# Reading a Binder Against a Cyanobacterial Adhesin-Like Domain, Edit by Edit

The target is a surface-adhesin protein E-like domain-containing protein from Cyanophyceae, and the sequence shown may be one domain of it. Every structure and every verdict on binding here is computed; nothing has been measured.

Target sequence: MLQRLYRIVPLPFITLILVSGLEPVSAEETLIDAQCQLYPPINVTANCSVASFIDPAKVEIYNDDRKFWRRVDYYRRGSDRNQITRSLLYENVDCIERKIATLRTIDYSRTGQYSQIKPLKFILPEQQTGAQKNIVSFVCNLQ

The binder is a small protein of three helices.

Starting binder sequence: MENLTPEELAFKKAIQKEVARVSPGGGKKIKILAAQVVSARAIDEAEDEETIKALQKVGKVILKELRQ

The predicted pose of the binder on its target:
């Protein structure tokens, strides 16, 4: 029983507190958005491809701006060990114009990580995806 | 009520705890998404077919309860 229960609560969640490291999976993370199949086959309870998380306690507030790391987990991407399984995005939201930019990314695969600094480019509300709209709403409604 | 083994009930409690952790104060829609995400992650990490079947059964029960 304990071995199976340990498997249900993935090692990153349990061991993250005990293992020293920068940028661990946050215990205080909040699910912001996910892409999941609405009508999965009856024998498949959940079929999600991607989920986004933000730790509201780590959102930096600068007047009307919000700066934060968003974690994006990718699921069941096939067997290629070089596929990205997790991304960390450092984002800036302007809560007056409700626009969002990605400033930096860190992409993880099973074989390594790759960091990239992005040129500043805000995405306006009319060009935002549903996930981006949810992100903007979440960080701008924080108190 | 679904007939869950003690092992399946333990799986259910663990999943519900994780759902609550990632969706604090969340409404029905976000809780359903959280249950789907947590279940998918658990199934993806499972190493044997018996565990996968148990997680699929438990996930269906949780989602059914949330969708009521």

The site on the target combines strand residues, among them Leu31, Ala34, Cys36, Ala51, Phe53, Arg71 and Tyr75, with loop residues such as Ala27, Thr45, Ala46 and Cys48. It is largely greasy, with arginines close by. In the starting model, binder helix 1 runs beside Leu31 and Phe53, helix 2 lies over Leu31, Cys36, Ala51 and Tyr75, and helix 3 reaches Thr45. Each round edits the binder and compares it with the current lead, which at first is this starting design.

## Round 1: arginine 41 to valine, aspartate 44 to serine

Q: On binder helix 2, Arg41 rests against the target's Tyr75, with its positive charge near the like charge of target Arg71. Asp44 only grazes target Arg76. Is binding better after arginine 41 to valine and aspartate 44 to serine, or not?

A: Not. It's predicted to be worse, and the current lead stays. The model no longer places the binder reliably, so there are no new contacts to read. With two edits made together, neither can be blamed alone.

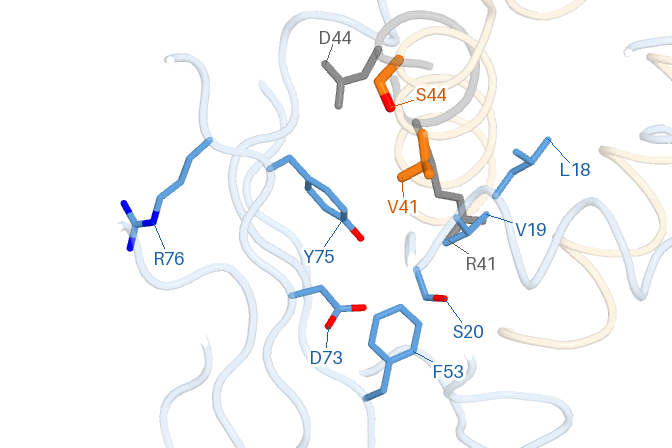
Arginine 41 to valine and aspartate 44 to serine near target residues including Phe53, Tyr75 and Arg76, with the old side chains gray, the new ones orange and the target's residues blue. Each close-up shows one of several predicted models, with close polar atoms joined by dashes; the text counts only contacts that most of the models share.

## Round 2: arginine 41 to isoleucine

Q: Binder Arg41 comes up again, this time alone, with the same hold on target Tyr75 and the same closeness to Arg71. Could you possibly give me your verdict on arginine 41 to isoleucine: a help, a hindrance, or neither for binding the target?

A: A hindrance, by prediction, so the current lead stands. The placement is again unreliable. Losing arginine's charged, polar end is a possible reason, even though a like charge sits nearby.

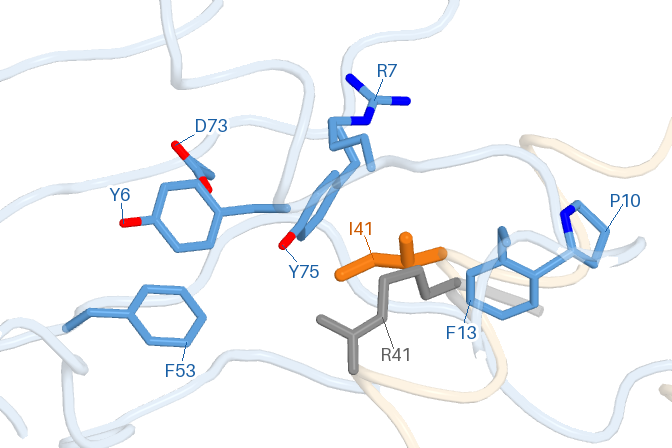
Arginine 41 to isoleucine, drawn with target residues including Phe13, Phe53, Asp73 and Tyr75.

## Round 3: valine 37 to arginine

Q: Binder Val37, in the middle of helix 2, nestles against the target's Leu31, Ala51 and Tyr75. If it isn't too much trouble, could you let me know whether valine 37 to arginine is likely to hurt the interaction with the target?

A: Yes, it likely hurts it, and the predicted loss is large. The current lead is kept. No trustworthy placement emerges. The likely reason is that a long, charged side chain is a poor match for a greasy patch.

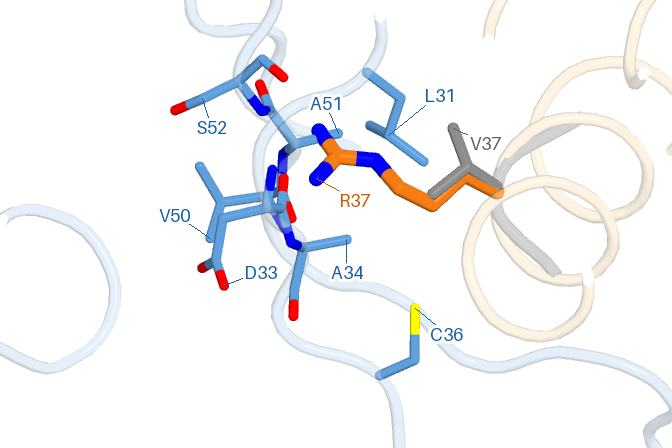
Valine 37 to arginine, laid onto the earlier design's pose, with target residues including Leu31, Ala34, Cys36 and Ala51.

## Round 4: glutamine 36 to methionine

Q: Next door, binder Gln36 sits against the target's Cys36. Suppose glutamine 36 to methionine were present. Would this binder become a poorer binder of the target?

A: No, about as good as before, by prediction; the edit is not carried forward. Met36 keeps Cys36 and adds target Leu38 and Ala46. Elsewhere, binder Arg21 and Lys60 lose hydrogen bonds to the target backbone at Ser26 and Ile42. Perhaps the gains and losses cancel.

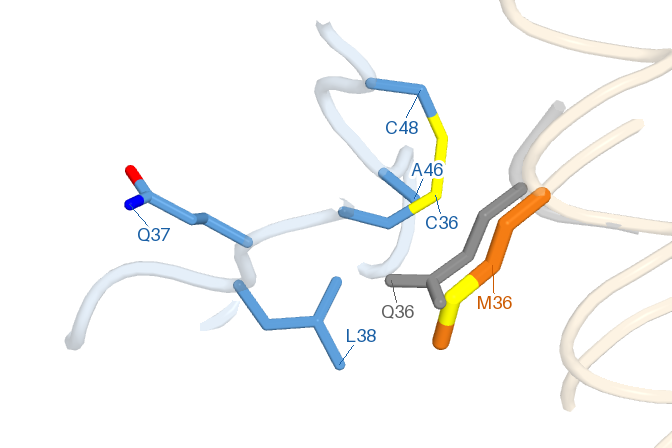
Glutamine 36 to methionine beside the target's Cys36, Leu38, Ala46 and Cys48.

## Round 5: glutamate 18 to phenylalanine, arginine 41 to tryptophan

Q: Binder Glu18, on helix 1, lies against the target's Phe13, while Arg41 still leans on Tyr75 near Arg71. Is binding better after glutamate 18 to phenylalanine and arginine 41 to tryptophan, or not?

A: Not. It's predicted to be far worse, and the current lead remains. The pose cannot be trusted, so contacts explain nothing here. Both edits swap a charged side chain for a large aromatic one, but their effects cannot be separated.

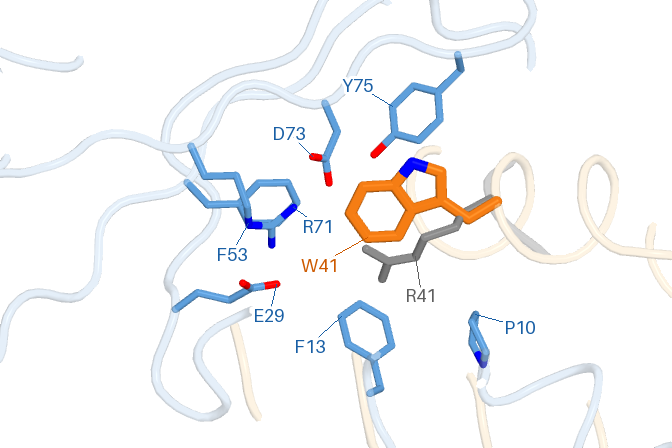
Arginine 41 to tryptophan, laid onto the earlier design's pose, near target residues including Phe53, Arg71 and Tyr75.

## Round 6: alanine 40 to threonine

Q: Binder Ala40, on helix 2, touches the target's Cys48 and little else. Could you possibly give me your verdict on alanine 40 to threonine: a help, a hindrance, or neither for binding the target?

A: A help, and a large one, by prediction. This edit is kept and makes the new current lead. The Thr40 side chain hydrogen-bonds to the backbone of target Cys48 and also touches Tyr75. Binder Leu33 gains Ala34, while Glu18, Arg21 and Lys60 each lose a contact. Threonine probably suits the spot because it is small yet can hydrogen-bond.

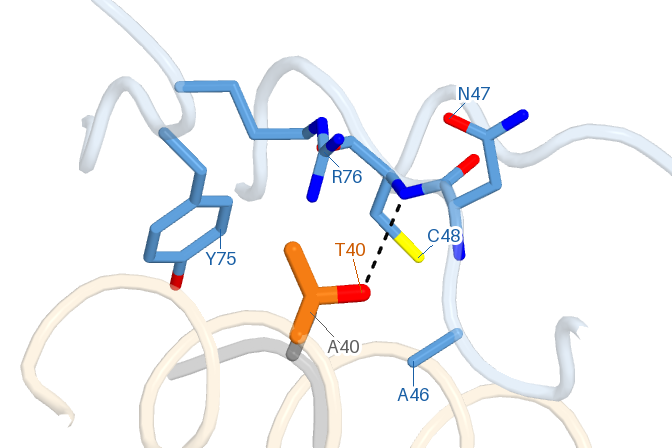
Alanine 40 to threonine beside target residues including Ala46, Cys48 and Tyr75.

## Round 7: alanine 14 to valine, valine 37 to proline

Q: In the current lead, binder Ala14 on helix 1 meets the target's Ile8, and Val37 on helix 2 meets Leu31, Cys48, Ala51 and Tyr75. If it isn't too much trouble, could you let me know whether alanine 14 to valine with valine 37 to proline is likely to hurt the interaction with the target?

A: Yes, it likely hurts it, badly. The current lead stays, and the new pose is unreliable. Proline tends to disrupt a helix, which may be the cause, though the pairing leaves that unproven.

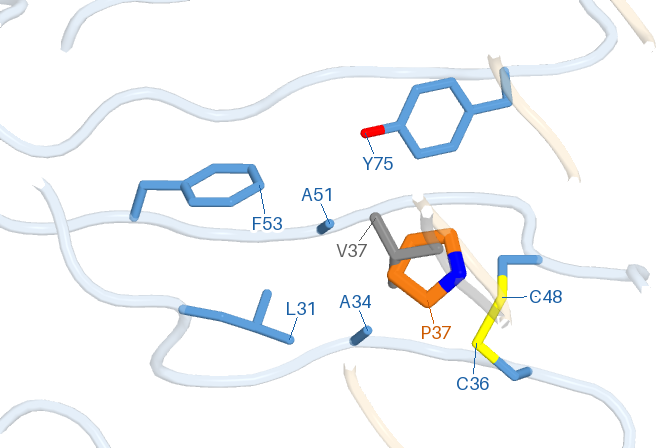
Valine 37 to proline, laid onto the earlier design's pose, with target residues including Leu31, Cys48, Ala51 and Tyr75.

## Round 8: arginine 67 to leucine

Q: Binder Arg67, near the end of helix 3, only brushes the target's Leu38. Suppose arginine 67 to leucine were present. Would this binder become a poorer binder of the target?

A: No, about as good as before, as far as the prediction goes, and the current lead is unchanged. Leu67 makes no lasting contact with the target. There was probably little here to lose.

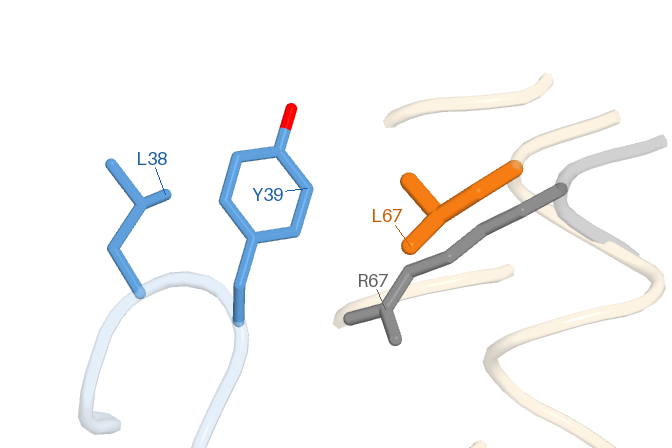
Arginine 67 to leucine near the target's Leu38 and Tyr39.

## Round 9: threonine 40 to leucine, arginine 41 to isoleucine

Q: Binder Thr40 now hydrogen-bonds to the backbone of target Cys48 and touches Cys48 and Tyr75; Arg41 also rests on Tyr75, near Arg71. Is binding better after threonine 40 to leucine and arginine 41 to isoleucine, or not?

A: Not. It's predicted to be worse, and the current lead holds. Leu40 still touches Cys48 and Tyr75 but cannot make the side-chain hydrogen bond, a plausible part of the loss. Ile41 has only a faint contact with Tyr75. The pose also shifts: Val22 loses Phe53 and Val37 loses Leu31, while Lys60 and Arg67 gain hydrogen bonds to the target backbone. The two edits cannot be told apart.

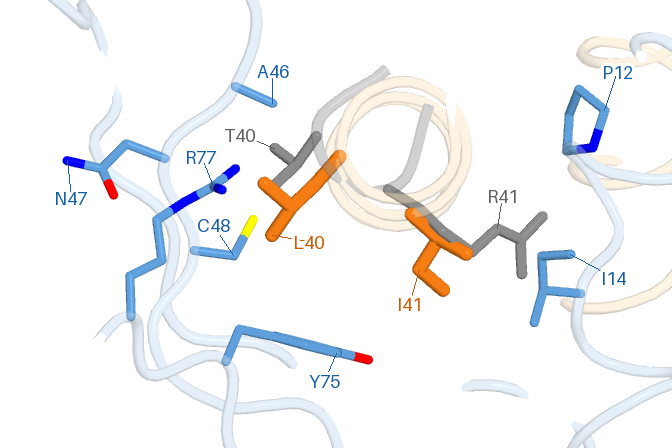
Threonine 40 to leucine and arginine 41 to isoleucine near target residues including Ala46, Cys48 and Tyr75.

## Round 10: alanine 14 to leucine, isoleucine 15 to methionine

Q: On binder helix 1, Ala14 sits against the target's Ile8, which Ile15 scarcely reaches. Could you possibly give me your verdict on alanine 14 to leucine with isoleucine 15 to methionine: a help, a hindrance, or neither for binding the target?

A: Neither, really, by prediction, and the current lead stays. Leu14 moves its contact to target Val9, and Met15 touches Ile8 as weakly as before. One greasy contact seems to replace another.

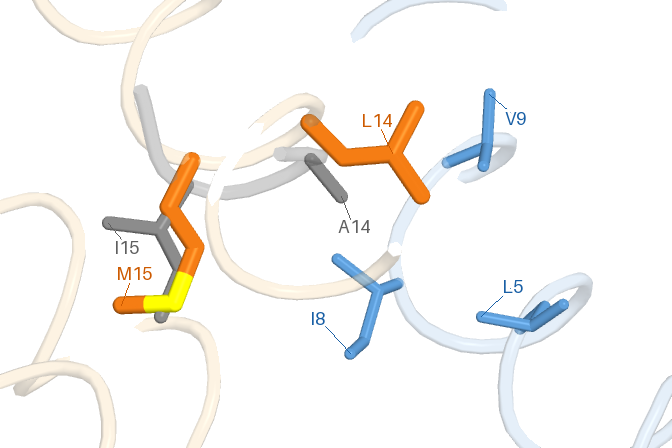
Alanine 14 to leucine and isoleucine 15 to methionine near the target's Leu5, Ile8 and Val9.

## Round 11: arginine 21 to isoleucine

Q: The side chain of binder Arg21, on helix 1, hydrogen-bonds to the target backbone at Ala27. If it isn't too much trouble, could you let me know whether arginine 21 to isoleucine is likely to hurt the interaction with the target?

A: No, the interaction probably stays the same; the current lead is retained. Ile21 gives up the hydrogen bond but touches target Phe13 and Glu28, and binder Glu18 meets Phe13 too. The new contacts may make up for the lost one.

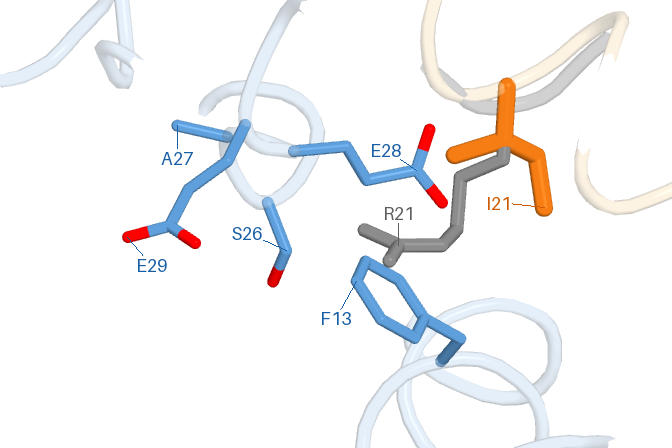
Arginine 21 to isoleucine beside target residues including Phe13, Ala27 and Glu28.

## Round 12: valine 22 to isoleucine, glycine 59 to alanine

Q: Binder Val22, on helix 1, pairs backbone to backbone with the target's Leu31 and lies against Leu31 and Phe53. Gly59, on helix 3, just grazes Thr45. Suppose valine 22 to isoleucine and glycine 59 to alanine were present. Would this binder become a poorer binder of the target?

A: No, a better one, by prediction. Both edits are carried into the new current lead. Ile22 keeps all of Val22's contacts, Ala59 has no lasting one, and Phe11 loses Arg4 and Ile8. The contacts therefore don't explain the gain. Isoleucine's extra bulk against a greasy surface may help, but neither edit is tested alone.

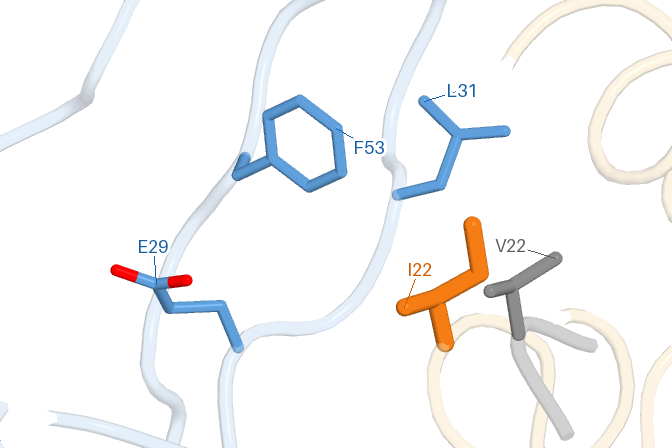
Valine 22 to isoleucine beside the target's Glu29, Leu31 and Phe53.

## Round 13: isoleucine 30 to methionine

Q: Binder Ile30, early in helix 2, lightly meets the target's Leu31 and Ile32. Is binding better after isoleucine 30 to methionine, or not?

A: Not better; the prediction is unchanged, and so is the current lead. Met30 sits more firmly against Leu31, and the pose shifts somewhat. Both side chains are greasy and similar in size, which may be why little changes.

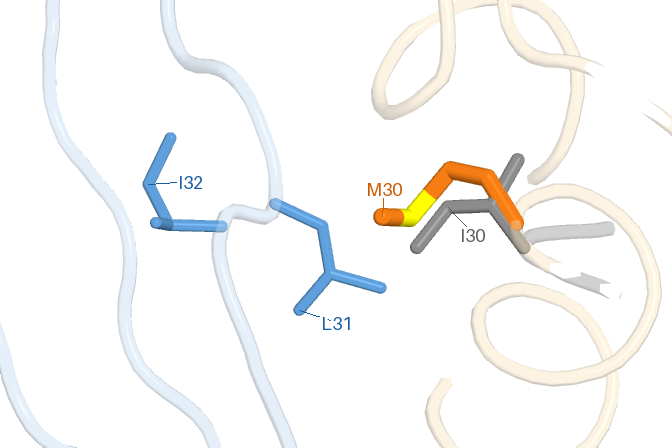
Isoleucine 30 to methionine beside the target's Leu31 and Ile32.

## Round 14: aspartate 44 to tyrosine, arginine 67 to alanine

Q: Binder Asp44 has slight contact with the target's Tyr75 and Arg76, and Arg67 has none that lasts. Could you possibly give me your verdict on aspartate 44 to tyrosine with arginine 67 to alanine: a help, a hindrance, or neither for binding the target?

A: Neither, really, by prediction; the current lead stays. Tyr44 settles on target Arg77, and Ala67 touches nothing steadily. The pose shifts, and Thr40 loses its hydrogen bond to the backbone of Ala46, which may offset the new contact.

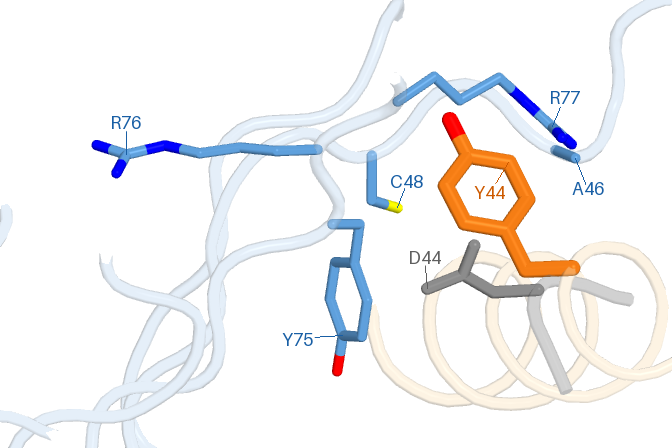
Aspartate 44 to tyrosine near target residues including Tyr75, Arg76 and Arg77.

## Round 15: glutamate 18 to tyrosine

Q: In the current lead, binder Glu18 has no lasting contact with the target. If it isn't too much trouble, could you let me know whether glutamate 18 to tyrosine is likely to hurt the interaction with the target?

A: No, the interaction probably stays the same, and the current lead is kept. Tyr18 does find target Phe13 and Ile17, and with a shifted pose Phe11 and Ala14 also gain greasy contacts. Why these bring no predicted benefit is not clear from the contacts.

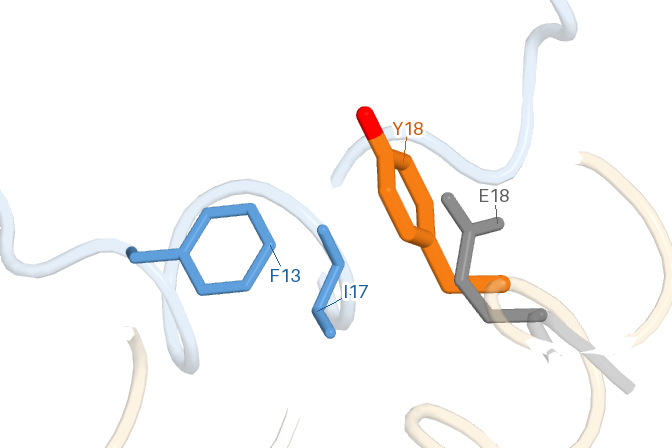
Glutamate 18 to tyrosine beside the target's Phe13 and Ile17.

## Round 16: isoleucine 30 to methionine, aspartate 44 to tyrosine

Q: Two earlier edits meet here. Binder Ile30 lightly touches the target's Leu31 and Ile32, and Asp44 lightly touches Tyr75 and Arg76. Suppose isoleucine 30 to methionine and aspartate 44 to tyrosine were present. Would this binder become a poorer binder of the target?

A: No, about as good as before, by prediction, so neither edit is adopted. Met30 lies on Leu31. Tyr44 covers Tyr75, Arg76 and Arg77 and hydrogen-bonds to Arg110 and the backbone of Arg76. Yet Val37 loses Tyr75, which may cancel some of the gain.

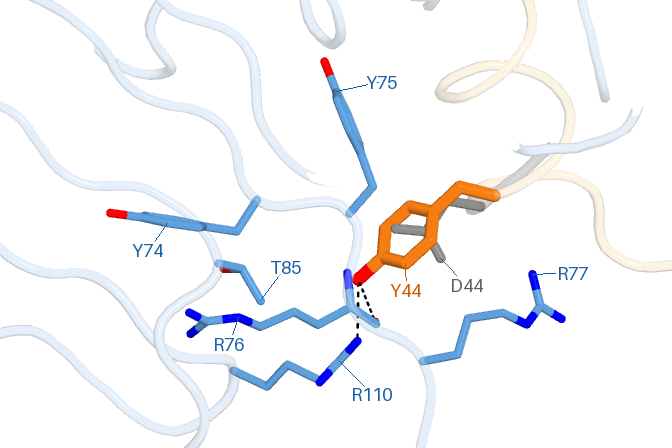
Aspartate 44 to tyrosine near target residues including Tyr75, Arg76, Arg77 and Arg110.

## Round 17: phenylalanine 11 to leucine

Q: Binder Phe11, on helix 1, has no steady contact with the target in the current lead. Is binding better after phenylalanine 11 to leucine, or not?

A: Not better; the prediction is unchanged, and the current lead stays. Leu11 makes no steady contact either, although the pose shifts. With no contact to lose, a neutral result is unsurprising.

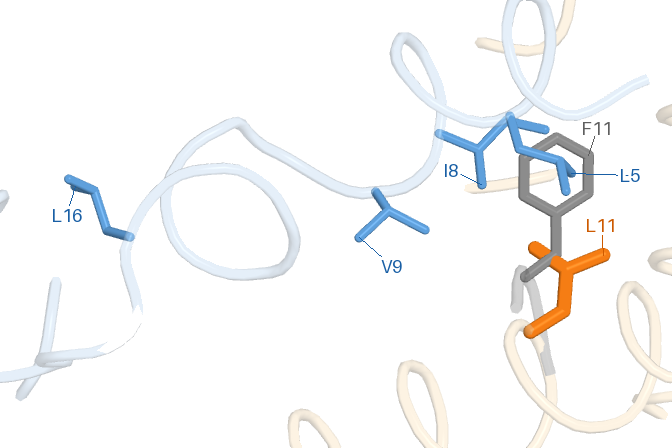
Phenylalanine 11 to leucine near the target's Leu5, Ile8, Val9 and Leu16.

## What this target wants from a binder

The best design is the lead from Round 12, carrying alanine 40 to threonine, valine 22 to isoleucine and glycine 59 to alanine. It is predicted to bind far better than the start.

Final binder sequence: MENLTPEELAFKKAIQKEVARISPGGGKKIKILAAQVVSTRAIDEAEDEETIKALQKVAKVILKELRQ

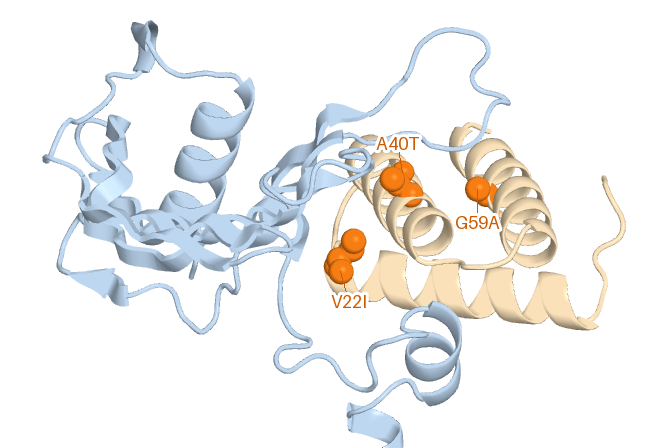
The whole final complex, with the target pale blue, the binder pale orange and the side chains that differ from the start shown as orange spheres.

The predictions favor a binder whose second helix carries most of the interface. At position 40 they favor a small side chain that can hydrogen-bond: threonine reaches the target backbone at Ala46 and Cys48, and it beats alanine clearly. Leucine ranks worse there, though only alongside a change at 41.

Position 37 wants a compact, greasy side chain against Leu31, Ala51 and Tyr75. Arginine alone is very costly; proline also fares badly, but in company. Position 41 favors arginine, despite target Arg71 nearby. Isoleucine alone is worse, and valine and tryptophan fare no better in pairs.

On helix 1, position 22 suits a branched, greasy side chain facing Leu31 and Phe53. Isoleucine may improve on valine, but the change at 59 shares that credit. Leu33 touches Ala34 and Cys36 and is never tested.

Other positions look forgiving. Glutamine or methionine serves at 36, and arginine or isoleucine at 21. Positions 11, 30 and 67 accept the swaps tried, as does 18 with tyrosine and 44 with tyrosine. Extra contacts at this rim bring no predicted gain, so a longer contact list is not in itself a better binder. What to avoid, on these predictions, is charge in the greasy center, proline within helix 2, and the loss of Arg41.